# Fitting an antibody to a helix and strand of 7,8-dihydroneopterin aldolase

This site on bacterial 7,8-dihydroneopterin aldolase poses a mixed chemical problem. A helix lies beside a strand, with glutamates scattered among greasy side chains, so an antibody must cover the hydrophobic surface without leaving buried charges unpaired. All structures and binding outcomes here come from computation, not experiment.

Target: MGIITVSGIKLYAYHGCMQEEAKIGSDYEVDIMIESDLSKAAMSDNLKQTVDYVAVNKIVTEEMAIRSNLLEHVVQRIIAKLTNNHPEIVFMEVSVAKLNPPINGNVNRVVVTEFFEKPLDDLQ

Starting antibody Fv: VH: QVQLVQSGAEVKKPGSSVKVSCKASGGSFSSYSLSWVRQAPGQGLEWMGRIFPRSGTTNYAQKFQGRVTITADKSTSTAYMELSSLRSEDTAVYYCARGKGVVKGGLYITTMYVWGQGTAVTVSS VL: DIQMTQSPSSLSASVGDRVTITCRASQSIYEYLSWYQQKPGKAPKLLIYAADSLESGVPSRFSGSGSGTDFTLTITSLQPEDFATYYCQQNLTTPLTFGQGTKVEIK

The two are predicted to dock like this:
Amino acid sequence: MGIITVSGIKLYAYHGCMQEEAKIGSDYEVDIMIESDLSKAAMSDNLKQTVDYVAVNKIVTEEMAIRSNLLEHVVQRIIAKLTNNHPEIVFMEVSVAKLNPPINGNVNRVVVTEFFEKPLDDLQ
Amino acid sequence: QVQLVQSGAEVKKPGSSVKVSCKASGGSFSSYSLSWVRQAPGQGLEWMGRIFPRSGTTNYAQKFQGRVTITADKSTSTAYMELSSLRSEDTAVYYCARGKGVVKGGLYITTMYVWGQGTAVTVSS
Amino acid sequence: DIQMTQSPSSLSASVGDRVTITCRASQSIYEYLSWYQQKPGKAPKLLIYAADSLESGVPSRFSGSGSGTDFTLTITSLQPEDFATYYCQQNLTTPLTFGQGTKVEIK
């Protein structure tokens, strides 16, 4: 098993339900941890590349550029695209943080975290 | 096949706490979210919260924030839901349910695909 | 919180009938919707996930459709064992709210 952690991907994006969020935007930080099954890659001999941080950063950047009302939807799109492009991924944690959110009170960040696990049937 | 077996029925007095267990078998415990859902007599389903056992991350419905604590013990493949400051309106059947996720149409979509048998909790004086 | 409103609250139908149950979300939930069946005294059972995907082992007479805010569960030929209460649930954002339920009674 191989583990890749990509921390502190900093982005500017326009997510949120409020019109001001769509116009002004916010700073975001994305953290991703990926576990890959390298034994299947070695056995198949067909895999041209393993998951690397350049590929992760590109997908995150692309999905974060597509505005969404809810961060949960963005997280689910990131998970779907990474797992579709990289079938060797068996587990993933994705966190998207909106920095300095427009919420009453002094809140530094709002974080949405979701997990992927490859279905048992697919792990064979 | 994943199975969820919950602890037995309980009768509690107002102001006390209850802790319901949910033991998973037949699959990886740490790899899936686990939710708690309750159903008062003759009423619908009410989502209370969930835990991701791998990370220990929890989410609670605001209604239960401060009264509910969801925990998991990976060594025993058991999740727990503790509800404090019980009132008569907390009388319900409490279910645990295990999540799964699927990729469909460019989306990662989760659902609750396996449910425990339920635990009846009665709060009365 | 996203509110889920089911219609009707209850219905009676004969064996062989086509039954349609609707579920409306208070805001778009895309395809993040599940349907559950619950028989008296039993835990809920997953029927449909991702709005229109049939769970393994569920009879093909059950189908789901919709996206965004409006969703439908259809039973194309009602059977005696379909007597139950049906719930929709949004799976997009916590709290993962349920509809109030639709009770299907067999005449």

HC and LC mark the antibody's heavy and light chains, each numbered sequentially; residues without a prefix belong to the target.

## HC tyrosine 32 to phenylalanine and LC threonine 94 to lysine

HC Tyr32 only grazes Glu117, Pro119 and Leu120, while LC Thr94 has no steady contact. With both changed, computed binding goes up, and this variant becomes the working design.

HC Phe32 packs against Pro119 and Asp121 and makes a backbone hydrogen bond with Glu117. LC Lys94 forms a salt bridge with Glu114, although LC Thr93 loses its hydrogen bond to Glu72. Either change could explain the gain.

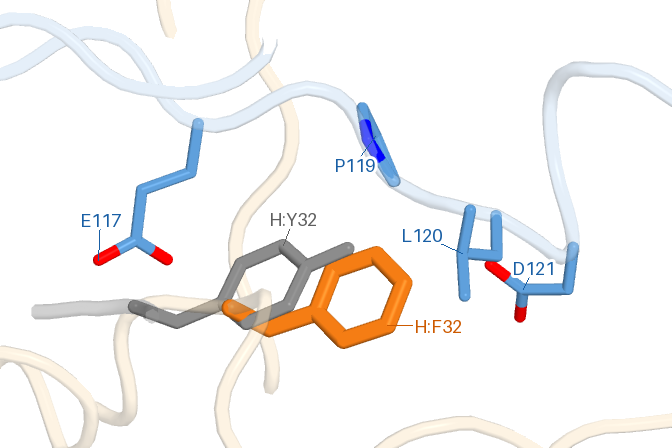
HC tyrosine 32 to phenylalanine near Glu117, Pro119, Leu120 and Asp121, with the old side chain gray, the new one orange and target residues blue. Each close-up shows one of several predicted models, with close polar atoms joined by dashes; the description keeps to bonds found in a majority of the models.

## HC serine 31 to alanine

HC Ser31 brushes the stretch from Glu117 to Leu120. Alanine leaves predicted affinity about level, so serine stays.

The methyl group rests on Pro119, but HC Ser33 loses a backbone hydrogen bond to Glu117, and the two effects may cancel.

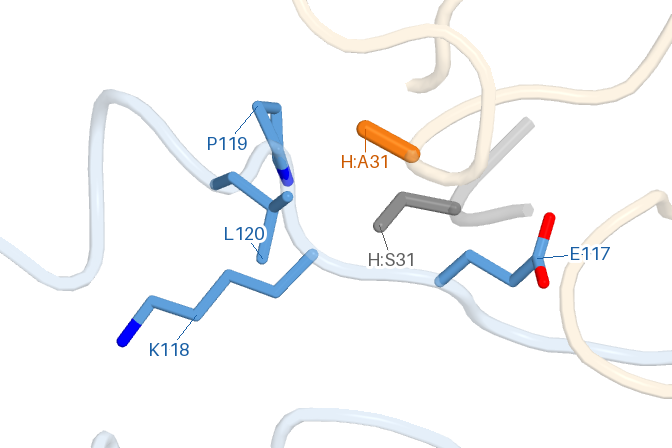
HC serine 31 to alanine beside Glu117, Lys118, Pro119 and Leu120.

## LC tyrosine 32 to threonine

LC Tyr32 hydrogen-bonds to His73 and lies against both His73 and Gln76. The variant ranks about the same and is set aside.

Threonine scarcely reaches Gln76, which suggests that the tyrosine's contacts are worth less than they appear.

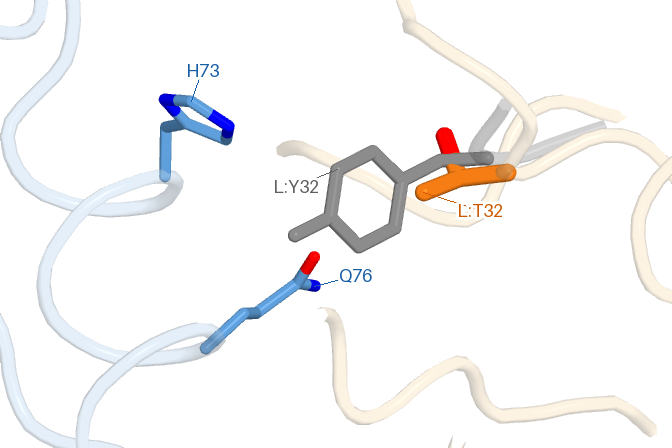
LC tyrosine 32 to threonine near His73 and Gln76.

## HC phenylalanine 52 to histidine

HC Phe52 sits against Phe115 and Glu117. Predicted affinity rises with histidine, which joins the working design.

The imidazole keeps both contacts and adds a hydrogen bond to Glu117. A polar ring probably suits a spot bordered by both an aromatic and an acid. Nearby, HC Ser31 settles onto Pro119, and HC Phe32 gives up its backbone hydrogen bond.

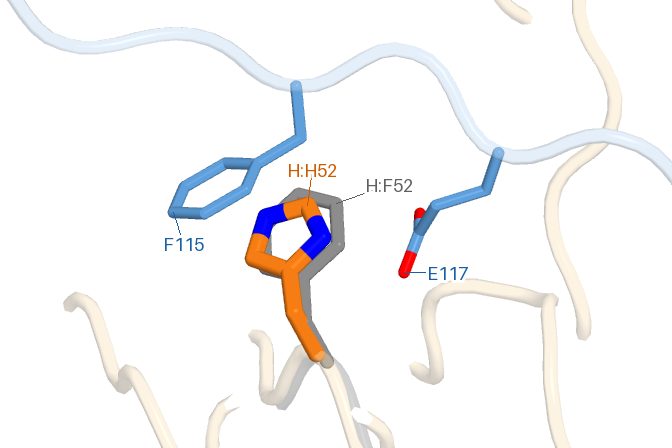
HC phenylalanine 52 to histidine beside Phe115 and Glu117.

## HC arginine 54 to leucine and LC tyrosine 30 to glutamine

HC Arg54 forms a salt bridge with Glu35 and leans on Phe91; LC Tyr30 packs against His73 and hydrogen-bonds to it. Computed binding goes down sharply, and both changes are dropped.

The complex is too uncertain to read contacts from. Leucine cannot pair with Glu35 and glutamine lacks a ring, but their effects cannot be separated.

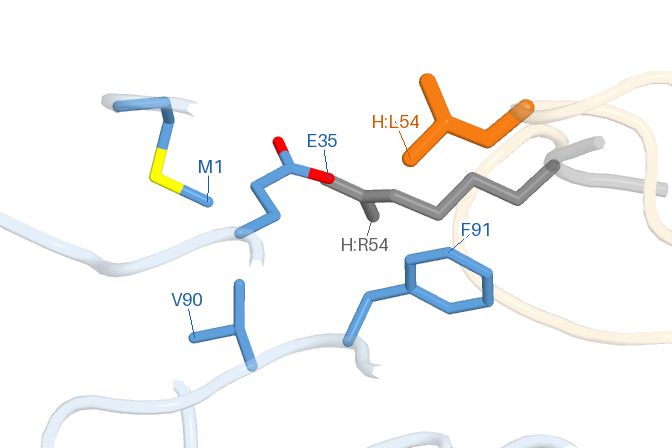
HC arginine 54 to leucine near Met1, Glu35, Val90 and Phe91.

## HC arginine 54 to aspartate

Here only the arginine contacting Glu35 and Phe91 changes. The variant ranks far worse and is discarded.

No reliable placement emerges. A short, acidic side chain would likely repel Glu35 and cover little of Phe91.

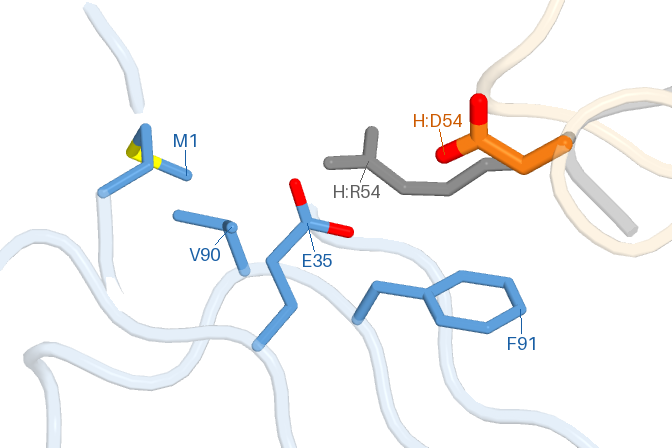
HC arginine 54 to aspartate near Met1, Glu35, Val90 and Phe91.

## HC histidine 52 to serine and HC valine 103 to isoleucine

HC His52 touches Phe115 and hydrogen-bonds to Glu117, while HC Val103 rests on Ala80. Predicted affinity falls, so neither change is kept.

HC Ile103 still meets Ala80 and HC Ser52 still meets Phe115, but the serine no longer reaches Glu117. That loss is a plausible cause, though the isoleucine may contribute.

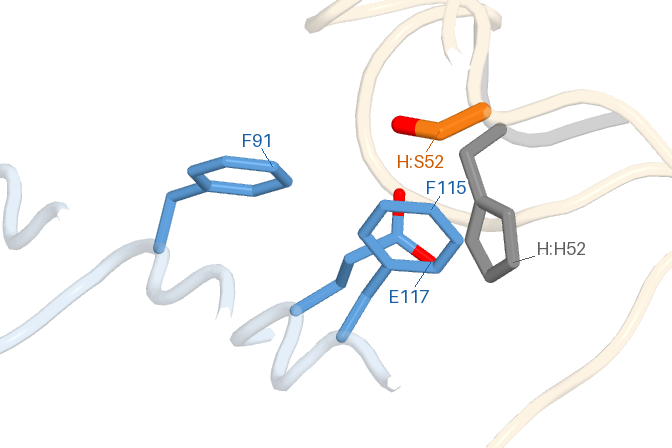
HC histidine 52 to serine near Phe91, Phe115 and Glu117.

## HC phenylalanine 32 to tryptophan and HC tyrosine 108 to phenylalanine

HC Phe32 now only skims Glu117. HC Tyr108 packs against Gln76, Ile79, Ala80 and Phe116 and shares a backbone-to-backbone hydrogen bond with Gln76. Together the changes send computed binding steeply down, and the working design stands.

With no trustworthy model of the complex, the cause could be tryptophan's bulk, the missing hydroxyl, or both.

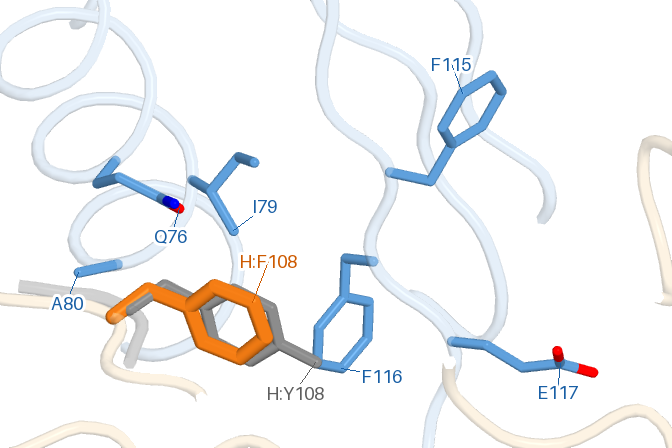
HC tyrosine 108 to phenylalanine among Gln76, Ile79, Ala80 and Phe116.

## HC arginine 54 to tryptophan

This change puts a neutral double ring where arginine meets Glu35 and Phe91. Predicted affinity holds roughly steady, and arginine remains.

The indole hydrogen-bonds to Glu35 and spreads over Met1, Val90 and Phe91, while HC Ser31 loses contact with Pro119. Positive charge seems dispensable if a hydrogen-bond donor and broad packing replace it.

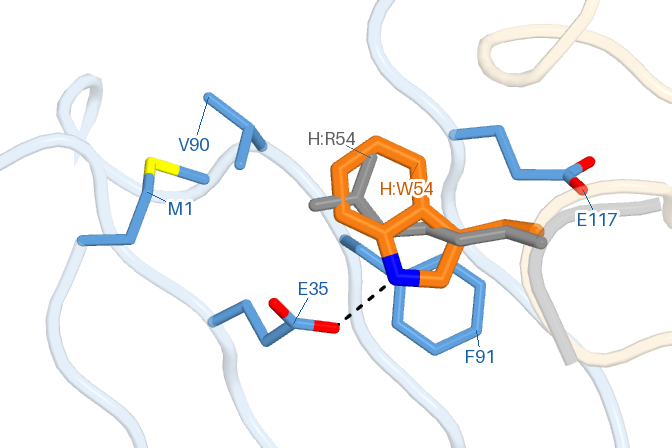
HC arginine 54 to tryptophan beside Met1, Glu35, Val90 and Phe91.

## LC tyrosine 30 to methionine and LC tyrosine 32 to alanine

LC Tyr30 packs on His73 and hydrogen-bonds to it, and LC Tyr32 currently lies against Gln76. The variant ranks worse and is not carried forward.

Methionine keeps the packing without the hydrogen bond, and alanine makes no lasting contact. Since threonine is tolerated at LC position 32, suspicion falls on position 30, although neither change is isolated.

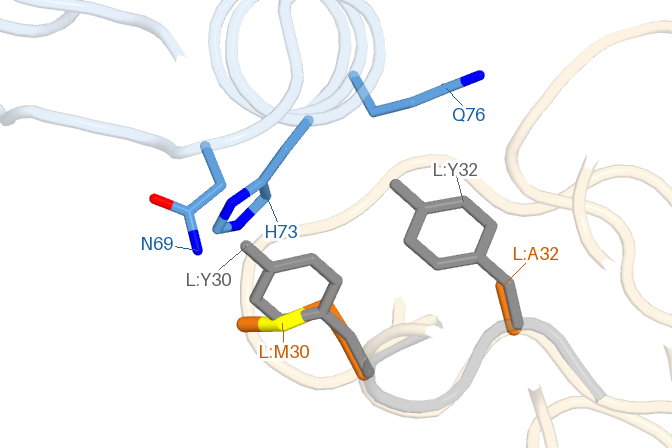
LC tyrosine 30 to methionine and LC tyrosine 32 to alanine near Asn69, His73 and Gln76.

## LC leucine 92 to isoleucine

In the working design, LC Leu92 packs against Glu72. With its isomer, predicted affinity rises substantially, and the change is adopted.

LC Ile92 touches Leu70 as well as Glu72. LC Tyr30 and LC Thr93 also gain contact with Leu70, and the tyrosine hydrogen-bonds to Ser68. Branching nearer the backbone may seat both light-chain loops more snugly around this hydrophobic spot.

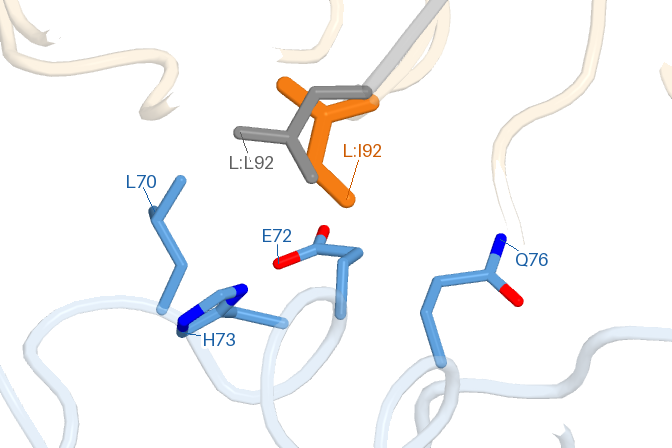
LC leucine 92 to isoleucine near Leu70, Glu72, His73 and Gln76.

## HC arginine 54 to lysine

The arginine still engages Glu35 and Phe91. Computed binding hardly moves with lysine, so the working design is unchanged.

Lysine reproduces both contacts, and HC Ser55 picks up Phe115. Like arginine and tryptophan, it offers reach and a hydrogen-bond donor, apparently what this position needs.

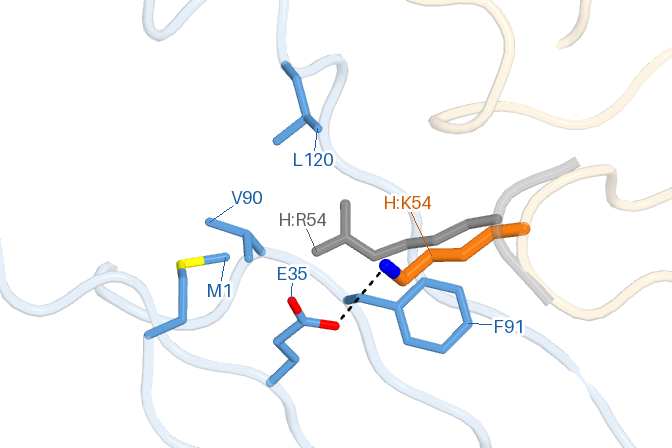
HC arginine 54 to lysine near Met1, Glu35, Val90 and Phe91.

## HC tyrosine 108 to isoleucine

HC Tyr108 spans Gln76, Ile79, Ala80 and Phe116, with its backbone bonded to Gln76. On its own, this change ranks far worse, and tyrosine is retained.

Isoleucine keeps the hydrophobic partners but loses Gln76 entirely. HC Val103 slips off Ala80 and HC His52 stops packing on Glu117, although HC Phe32 regains its backbone hydrogen bond. The tyrosine probably positions its whole loop, which hydrophobicity alone cannot do.

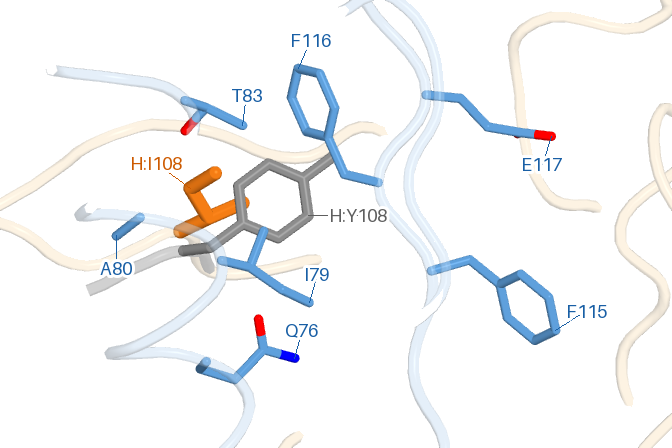
HC tyrosine 108 to isoleucine among Gln76, Ile79, Ala80 and Phe116.

## LC tyrosine 32 to serine

LC Tyr32 contacts Gln76 and hydrogen-bonds to His73. Predicted affinity is essentially unchanged with serine, which is not adopted.

Serine hydrogen-bonds to Gln76, HC Leu107 and LC Ile92 gain contacts on the helix, and HC Arg98 forms a salt bridge with Asp122. LC Tyr30 loses its bond to Ser68. The neighbors seem to compensate for the missing ring.

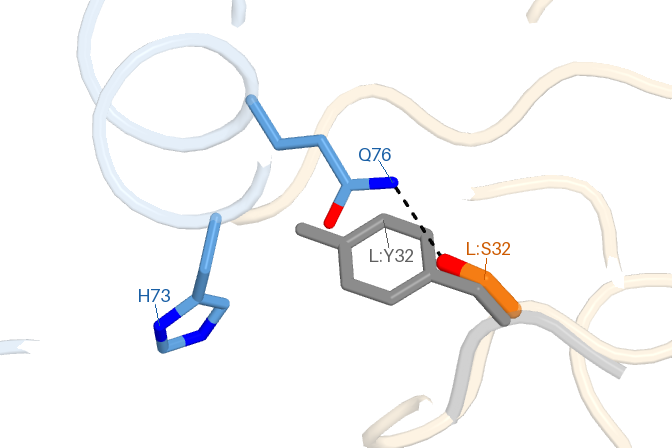
LC tyrosine 32 to serine near His73 and Gln76.

## The final design and what the target wants

The best design carries HC Phe32, HC His52, LC Ile92 and LC Lys94. It ranks far better than the start, with a confidently predicted interface.

Final sequence: VH: QVQLVQSGAEVKKPGSSVKVSCKASGGSFSSFSLSWVRQAPGQGLEWMGRIHPRSGTTNYAQKFQGRVTITADKSTSTAYMELSSLRSEDTAVYYCARGKGVVKGGLYITTMYVWGQGTAVTVSS VL: DIQMTQSPSSLSASVGDRVTITCRASQSIYEYLSWYQQKPGKAPKLLIYAADSLESGVPSRFSGSGSGTDFTLTITSLQPEDFATYYCQQNITKPLTFGQGTKVEIK

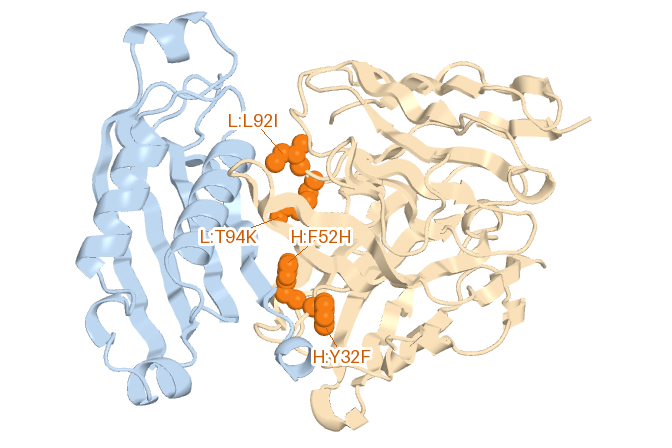
The final complex, with the target pale blue, the antibody pale orange and side chains that differ from the start as orange spheres.

The predictions favor tyrosine at HC 108, spanning the helix and Phe116, and isoleucine at LC 92 against Leu70. Along the strands, they favor a polar ring at HC 52 for Phe115 and Glu117, and a far-reaching donor at HC 54 for Glu35 and Phe91, whether arginine, lysine or tryptophan. HC Phe32 on Pro119 and LC Lys94, which joins HC Arg50 at Glu114, are supported only as a pair.

LC Tyr30 looks worth keeping, though it is never changed alone, whereas HC 31 accepts alanine and LC 32 accepts small polar residues. The clearest things to avoid, by these predictions, are an acid facing Glu35 and trading HC Tyr108 for a branched aliphatic side chain that lets go of Gln76.